An antibody Fv against uroporphyrin-III C-methyltransferase

The starting design was an antibody Fv that laid its long CDR-H3 loop along a strand of an alphaproteobacterial uroporphyrin-III C-methyltransferase, with CDR-H1, CDR-H2 and CDR-L2 meeting nearby loops and helices. All structures and binding effects were computed, not measured.

Target sequence: MHSPISIGRVYEPSSPDDGLRVLVDRLWPRGLSKNEAAVDLWPKDITPSSELRKLYHSGSMSWDDFYKAYQRELNAADDALQAFEQTVSGRCLRLLTAAKNLERNHAVVLREVLLRRARG

Starting design: VH: QVQLVQSGAEVKKPGSSVKVSCKASGGTFRIFGISWVRQAPGQGLEWMGGIIPSEGTTNYAQKFQGRVTITADESTSTAYMELSSLRSEDTAVYYCARRIYFIYVREPRHLGFIIIWGQGTTVTVSS VL: QSALTQPASVSASPGQSITISCTGTSSDIGRYNGVSWYQQHPGKAPKLLIFDVIFRYSGVSHRFSGSKSGNTASLTISGLQAEDEADYYCASDININTQVFGTGTKVTVL

Modelled complex:
């Protein structure tokens, strides 16, 4: 793997080791100014759809169903993923989210898709 | 591979309206940005307007304001462009195009470019 | 809303290099806006070559390169080939949901 991809909460302080700081939420985090968040890139086109986000946050959808649904959205956005990969090529990434559960969120799904695409 | 497939060619009379559809095929459609661009015979590309369906926002070129309506239905993965009060100079090929949208936050600018074009829909306006 | 200015035509022999200019104002190209370039063969839809000034889209030949200085963006085609004969358009993103296209340049391979 040429460039590591880490995941963090957007509310946590930045570190020089983060590399490129990429917000992967559809909505800007509440209570943070753009200066405070230290976000470099906000690729809204590869974030979960508003419909999918609402279903998961409401509890209407299991983690497993969300995981599969977001993967399908990303597969249908291969063009956006290619452009994103070229934009960030050669850089370490930190995917940022307001989500509190860092083990079960959309950034985890996106990281796995990005790593899988890099191997193939 | 995602493709944009547009509705077929149309022949219209002056004063009428045309509605062109644009459907994503080859997977689940995420309509983050769709632009409509036209090209009159022998002319260049002309941006007409665009829509960001997840935000419910549209924007139209001043030239077409009041005559163009752009909509999208995420459930059917289809975008629409309707142009009313047609004139002979509206004869053109009409393209839908999937737009990529990223924001460089530290350099507060938007990056939007067309990554996939539909095949085009020829609209001919004649009496 | 003024189109970005491109030369109407450019021609060169196979193997030569050409550069297509795309000139705007401080409120579009000069505003650090992204610039994209599109190639259109006759009767076909355009296709993306370059985005955000310098990035080649996947599958685009390294013979294509982009740059920007001041209010002018440029597309360079090195090692010109017969299949490069086409129309070329620049575009600048004004804001999230607004684009402006260039006037277009016809490239002829002699």
């Amino acid at each position: 793997m040429h460039s590591p991809i880490s995941i963090g909460r957007v509310y946590e302080p930045s570190s020089p080791d983060d590399g490129l700081r990429v917000l992967v939420d559809r909505l800007w985090p509440r209570g943070l100014s753009k200066n405070e968040a230290a976000v470099d890139l906000w690729p809204k086109d590869i974030t979960p759809s508003s419909e999918l986000r609402k279903l998961y946050h409401s509890g209407s959808m299991s983690w497993d169903d969300f995981y599969k649904a977001y993967q399908r959205e990303l597969n249908a956005a291969d063009d956006a993923l290619q452009a994103f990969e070229q934009t960030v090529s050669g850089r370490c990434l930190r995917l940022l989210t307001a989500a509190k559960n860092l083990e079960r969120n959309h950034a985890v799904v996106l990281r796995e898709v990005l790593l899988r695409r890099a191997r193939g | 591979q995602v493709q944009l497939v547009q509705s077929g060619a149309e022949v219209k009379k002056p004063g009428s309206s045309v509605k062109v559809s644009c459907k994503a095929s080859g997977g689940t459609f995420r309509i983050f940005g769709i632009s409509w661009v036209r090209q009159a015979p022998g002319q260049g590309l002309e941006w007409m307007g665009g829509i960001i369906p997840s935000e419910g926002t549209t924007n139209y070129a001043q030239k077409f304001q009041g005559r163009v309506t752009i909509t999208a239905d995420e459930s059917t993965s289809t975008a629409y462009m309707e142009l009313s009060s047609l004139r002979s100079e509206d004869t053109a090929v009409y393209y839908c195009a999937r737009r990529i949208y990223f924001i460089y936050v530290r350099e507060p600018r938007h990056l939007g470019f067309i990554i996939i074009w539909g095949q085009g829909t020829t609209v001919t306006v004649s009496s | 809303q003024s189109a970005l200015t491109q030369p109407a035509s450019v021609s060169a022999s196979p193997g030569q290099s050409i550069t297509i200019s795309c000139t705007g104002t401080s409120s579009d190209i000069g505003r650090y806006n992204g610039v994209s370039w599109y190639q259109q063969h006759p009767g076909k839809a355009p296709k993306l070559l370059i985005f955000d000034v310098i990035f080649r889209y996947s599958g685009v030949s390294h013979r294509f390169s982009g740059s920007k200085s001041g209010n002018t963006a440029s597309l360079t085609i090195s090692g010109l080939q017969a299949e490069d004969e086409a129309d070329y358009y620049c575009a600048s993103d004004i804001n999230i949901n607004t684009q402006v296209f260039g006037t277009g340049t016809k490239v002829t391979v002699l």

Numbering ran sequentially along each chain, not by an antibody scheme. Each mutant was made from, and compared with, the best design so far, called the template.

The first mutant combined heavy-chain F29I and F102N. F29 had no steady contact, while F102 rested against target P43, A83 and F84. The changes left a far weaker predicted binder. No reliable pose emerged, so loss of the ring's hydrophobic packing was only a plausible cause.

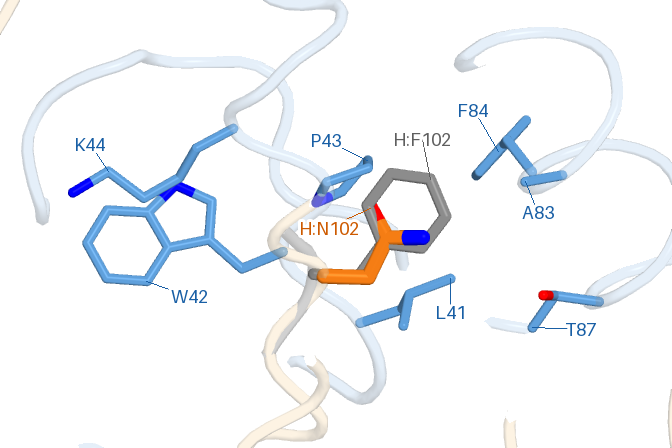
Heavy-chain F102N is shown with target P43, A83 and F84, the old side chain gray, the new orange and the target blue. These views use one predicted model apiece and draw its polar contacts as dashes; a bond that most other predictions lack is treated as absent in the text.

Next came heavy-chain T28I and S54E. T28 had grazed target A76, and S54 had hydrogen-bonded to target R26. In this variant, the binder's predicted hold was stronger, and it became the template. I28 packed against target E73 and A76, while E54 formed a salt bridge with target R26 and bonded to the S50 backbone. Heavy-chain R30 switched its salt bridge from target E73 to E51. Either the added packing or the charge pairing could have helped.

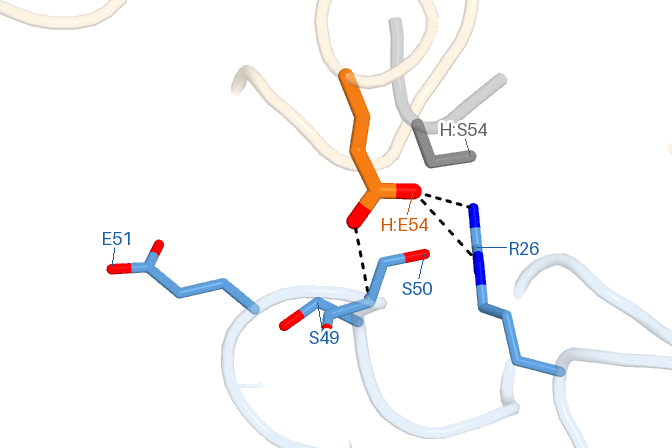
Heavy-chain S54E is shown with target R26 and S50.

Heavy-chain I100V and Y104N replaced an isoleucine lying on target A80 and a tyrosine lying on target L41 and T87. Predicted binding was greatly diminished. V100 met target D45 instead, and N104 only brushed target D40 and L41. Both smaller side chains probably left nonpolar surface uncovered.

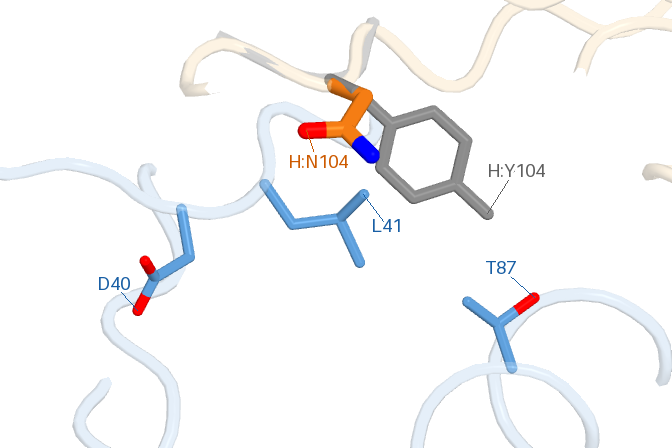
Heavy-chain Y104N is shown with target D40, L41 and T87.

Heavy-chain I31F and R98H altered residues that had, respectively, touched target S49 and formed a salt bridge with target D45. Computationally, this mutant bound less well than the template. Neither new residue kept a steady contact. Histidine, shorter and mostly neutral, was probably a poor partner for aspartate.

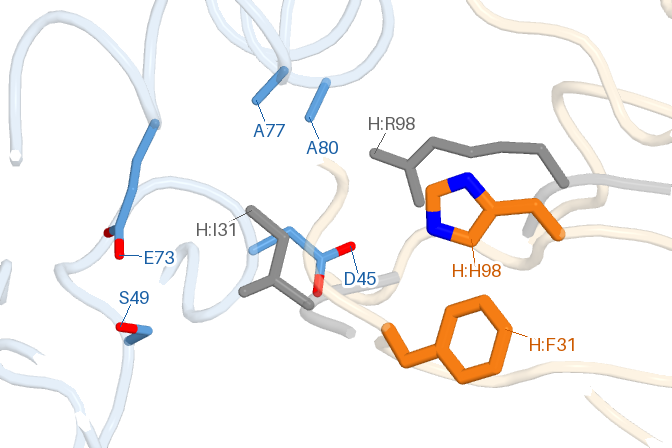
Heavy-chain I31F and R98H are shown with target D45 and S49.

Heavy-chain E54D and Y104K changed the glutamate on target R26 and S50 and the tyrosine on target L41 and T87. The pair left a weaker predicted binder. D54 kept the salt bridge and backbone bond, whereas K104 scarcely reached the target, making the missing ring the likelier cause.

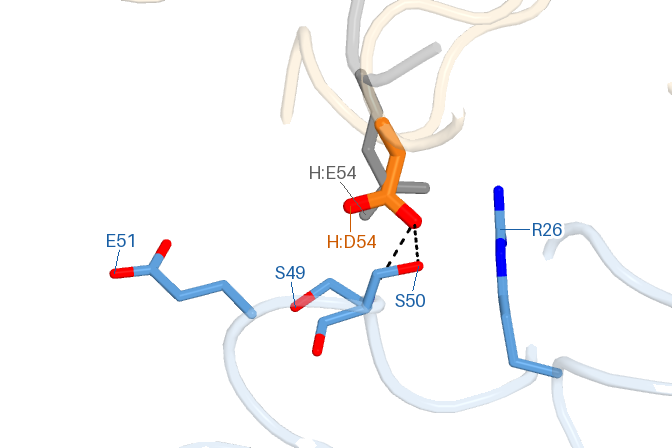
Heavy-chain E54D is shown with target R26, S49 and S50.

Heavy-chain G26D, E55V and R106K came with light-chain R56A. G26 had grazed target A76, E55 had lacked a steady contact, R106 had held target A38 and D40, and R56 had brushed target Q86. In this variant, the modelled hold was weaker. K106 kept the salt bridge to target D40 but lost the A38 backbone bond, and heavy-chain I28 and R98 released target E73 and D45. Those losses may have outweighed new bonds to target Q86 and E73.

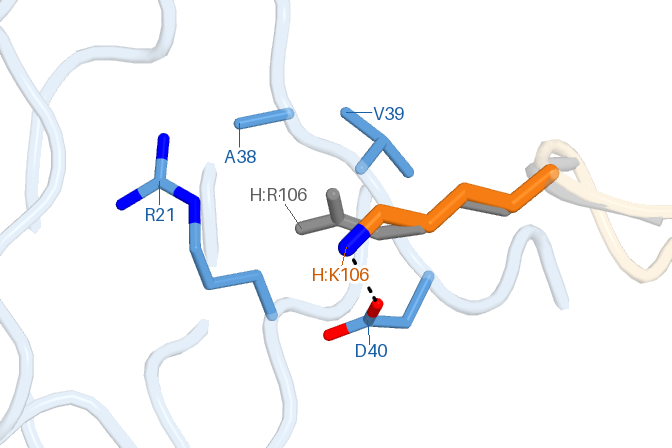
Heavy-chain R106K is shown with target A38, V39 and D40.

Heavy-chain G26N, F102S and I115A came with light-chain S58N. F102 had packed against target P43, A83 and F84, and I115 against target D79; G26 and S58 had skimmed target A76 and Q82. Predicted binding was diminished. Although N58 hydrogen-bonded to target Q82, S102 merely grazed target W42, again suggesting that a small polar residue could not replace the phenyl ring.

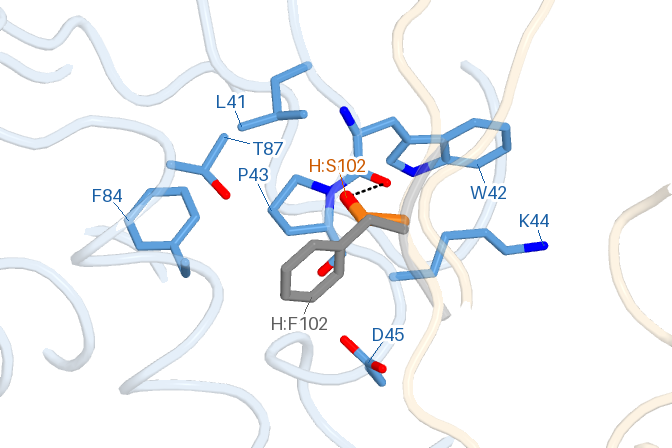
Heavy-chain F102S is shown with target W42, P43 and F84.

Heavy-chain I31K and light-chain F55K replaced an isoleucine on target S49 and a phenylalanine on target Q86 and T87. Computationally, this mutant bound better than the template and replaced it. Despite lying near positive target R26, K31 formed a salt bridge with target E73 and bonded to the backbone of D45 and T47. K55 bonded to the target's T87 backbone. Both lysines apparently found oxygen partners, and neither could be credited alone.

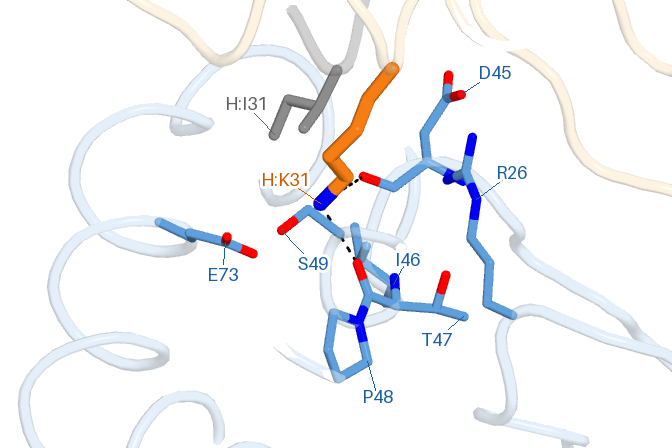
Heavy-chain I31K is shown with target D45, T47 and E73.

Heavy-chain K31Q, E55D and I103F came with light-chain K55T. Besides the lysine contacts just described, E55 had paired with target K44, and I103 had lain on target W42. The changes left a far weaker predicted binder. Q31 and D55 made no salt bridges, F103 kept only its backbone bond, and T55 lost the bond to target T87. The vanished charge pairs probably contributed.

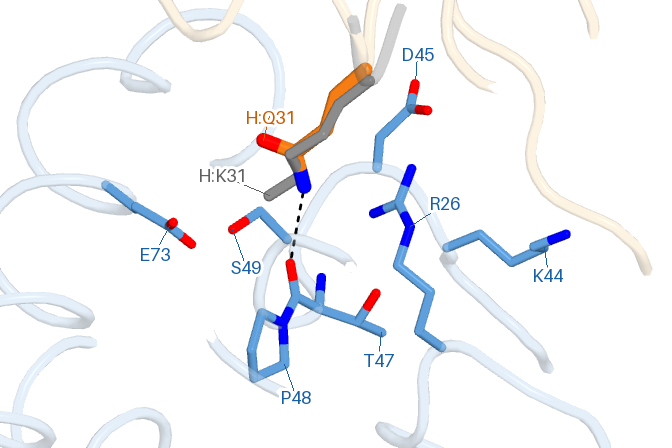
Heavy-chain K31Q is shown with target R26, T47 and E73.

Heavy-chain E54F, R99I, Y101G and I116T followed. E54 had held target R26 and S50, Y101 had bonded through its backbone to target K44 and D45, and R99 and I116 had grazed target D45 and D79. In this variant, the predicted hold was weaker. F54 only skimmed target R26, and G101 lost the bond to target K44. A ring unable to pair with arginine was one likely cause.

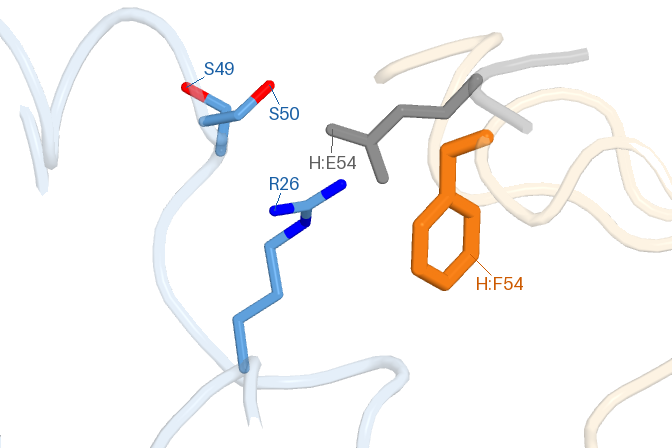
Heavy-chain E54F is shown with target R26, S49 and S50.

Heavy-chain Y101K was paired with light-chain T98Q. The Y101 backbone had bonded to target K44 and D45, while T98 had no steady contact. Predicted binding was diminished. K101 kept only the bond to target D45, and Q98 stayed clear of the target. The lost backbone pairing may have mattered, though neither change was isolated.

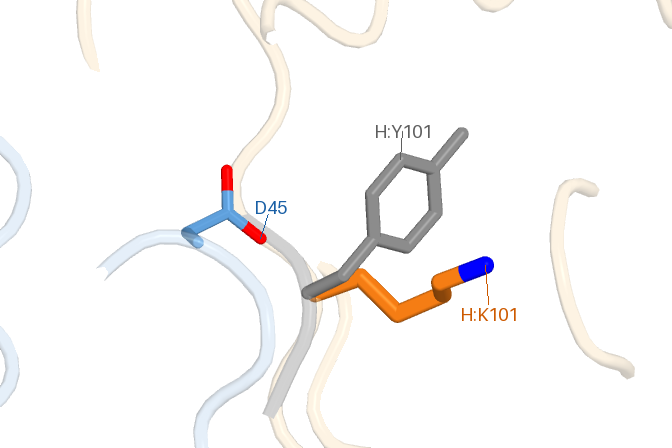
Heavy-chain Y101K is shown with target D45.

Heavy-chain K31L and E54S replaced the salt-bridge partners of target E73 and R26. Computationally, this mutant bound unfavorably compared with the template. L31 simply leaned on target R26, and S54 hardly touched target R26 and S50. This supported the inference that charged groups served at least one of these sites.

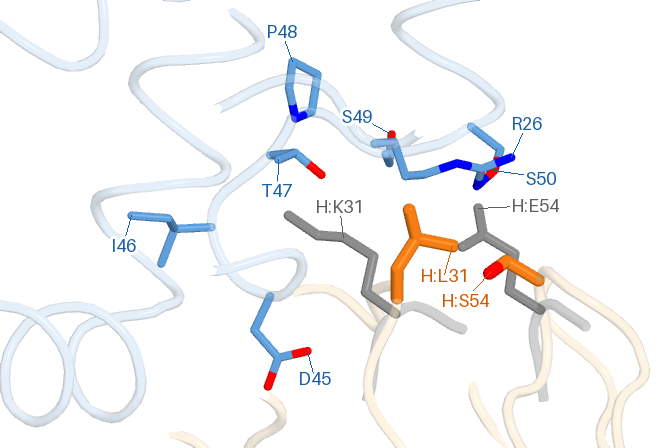
Heavy-chain K31L and E54S are shown with target R26, T47 and S50.

Heavy-chain I28E, E55D, I103F and Y104L altered contacts with target E73, K44, W42, and L41 plus T87, respectively. They left a far weaker predicted binder. E28 put a negative charge beside target E73, D55 lost the salt bridge, and L104 only grazed target D40. Repulsion and lost contacts probably outweighed the new packing of F103 against target K34.

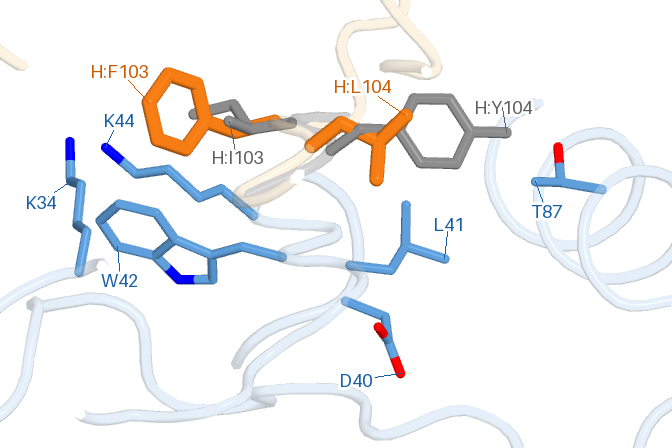
Heavy-chain I103F and Y104L are shown with target K34, L41 and W42.

Heavy-chain Y101K, I103E and P108G came with light-chain I94L. Y101 had bonded to target K44 and D45, and I103 to target W42; the others had no steady contact. In this variant, the predicted hold was stronger, and it became the template. E103 kept target W42 and added a salt bridge to K34, while K101 retained its backbone bonds. Heavy-chain R106 gained a backbone bond to target V39. Since Y101K had also appeared in a weaker mutant, the new salt bridge was an attractive but unproven explanation.

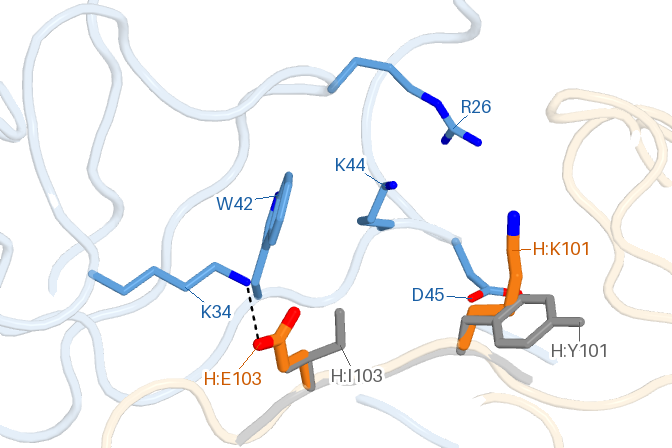
Heavy-chain Y101K and I103E are shown with target K34, W42, K44 and D45.

Heavy-chain R30S and I115A shortened an arginine that by then only brushed target S49 and E51, and an isoleucine resting on target D79. Predicted binding was about preserved, and the template stayed. S30 made no steady contact and A115 very little, but heavy-chain I100 moved onto target D79, perhaps compensating.

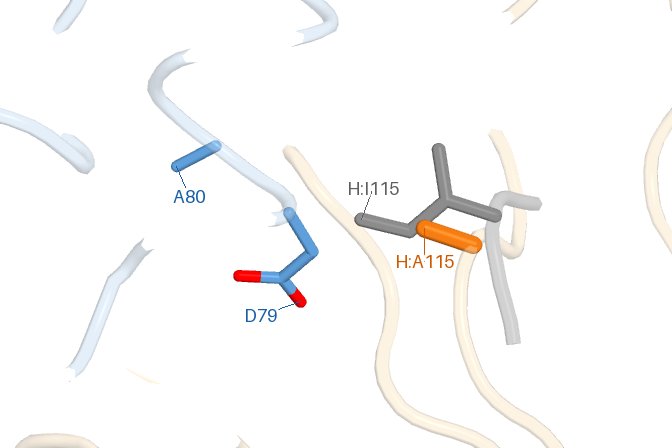
Heavy-chain I115A is shown with target D79 and A80.

Heavy-chain R98N, I100P and L111Y came with light-chain S58I. R98 had bridged target D45 and D79, I100 had covered target A80 and A83, L111 had grazed target T87, and S58 had bonded to target Q82. Computationally, this mutant bound far less well than the template. It adopted a different pose, with the new heavy-chain residues out of steady contact and I58 against target G90, R91 and C92. Lost salt bridges and a backbone constrained by proline may have unseated CDR-H3.

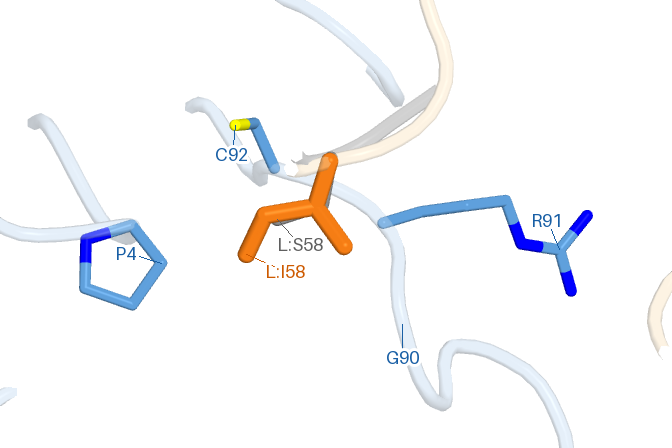
Light-chain S58I is shown with target G90, R91 and C92, the old binder laid onto the new pose.

Heavy-chain I115A and light-chain Y57P changed residues resting on target D79 and A83, respectively. They left a weaker predicted binder. A115 only skimmed target D79, and P57 had no steady contact. Because I115A had been tolerated alongside heavy-chain R30S, the proline was the likelier cause, through lost packing or a distorted CDR-L2.

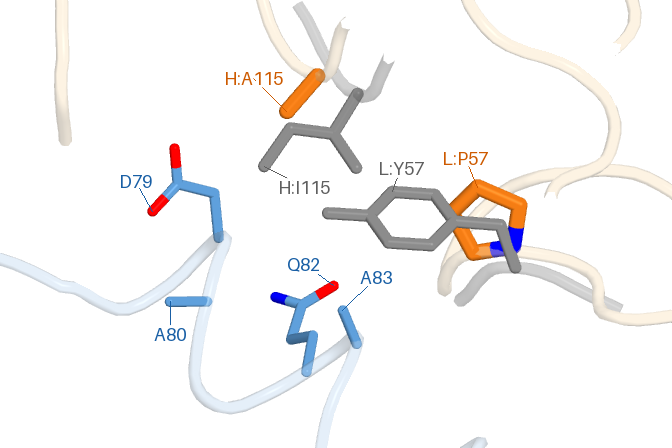
Light-chain Y57P and heavy-chain I115A are shown with target D79 and A83.

The best design therefore carried heavy-chain T28I, I31K, S54E, Y101K, I103E and P108G, with light-chain F55K and I94L. It was predicted to bind far better than the start, through a confidently modelled interface.

Final design: VH: QVQLVQSGAEVKKPGSSVKVSCKASGGIFRKFGISWVRQAPGQGLEWMGGIIPEEGTTNYAQKFQGRVTITADESTSTAYMELSSLRSEDTAVYYCARRIKFEYVREGRHLGFIIIWGQGTTVTVSS VL: QSALTQPASVSASPGQSITISCTGTSSDIGRYNGVSWYQQHPGKAPKLLIFDVIKRYSGVSHRFSGSKSGNTASLTISGLQAEDEADYYCASDLNINTQVFGTGTKVTVL

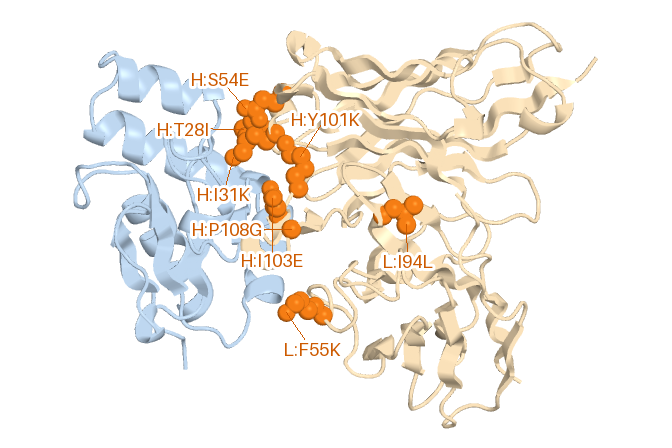
The final complex is shown with the target pale blue, the binder pale orange and the changed side chains as orange spheres.

Overall, the predictions favored a CDR-H3 backbone paired with the target from V39 to K44, with aromatic heavy-chain F102 on target P43, A83 and F84, and heavy-chain Y104 on target L41 and T87. Heavy-chain I100 and light-chain Y57 added packing around target A83. Around this core they favored long, complementary charged side chains: heavy-chain K31 for target E73, heavy-chain E54, E55 and E103 for target R26, K44 and K34, heavy-chain R98 for target D45 and D79, and heavy-chain R106 for target D40.

They disfavored losing the rings at heavy-chain 102 and 104, removing those charges, placing an acid beside target E73, and introducing proline at heavy-chain 100 or light-chain 57. Since every mutant combined changes, these preferences for single positions remained inferences.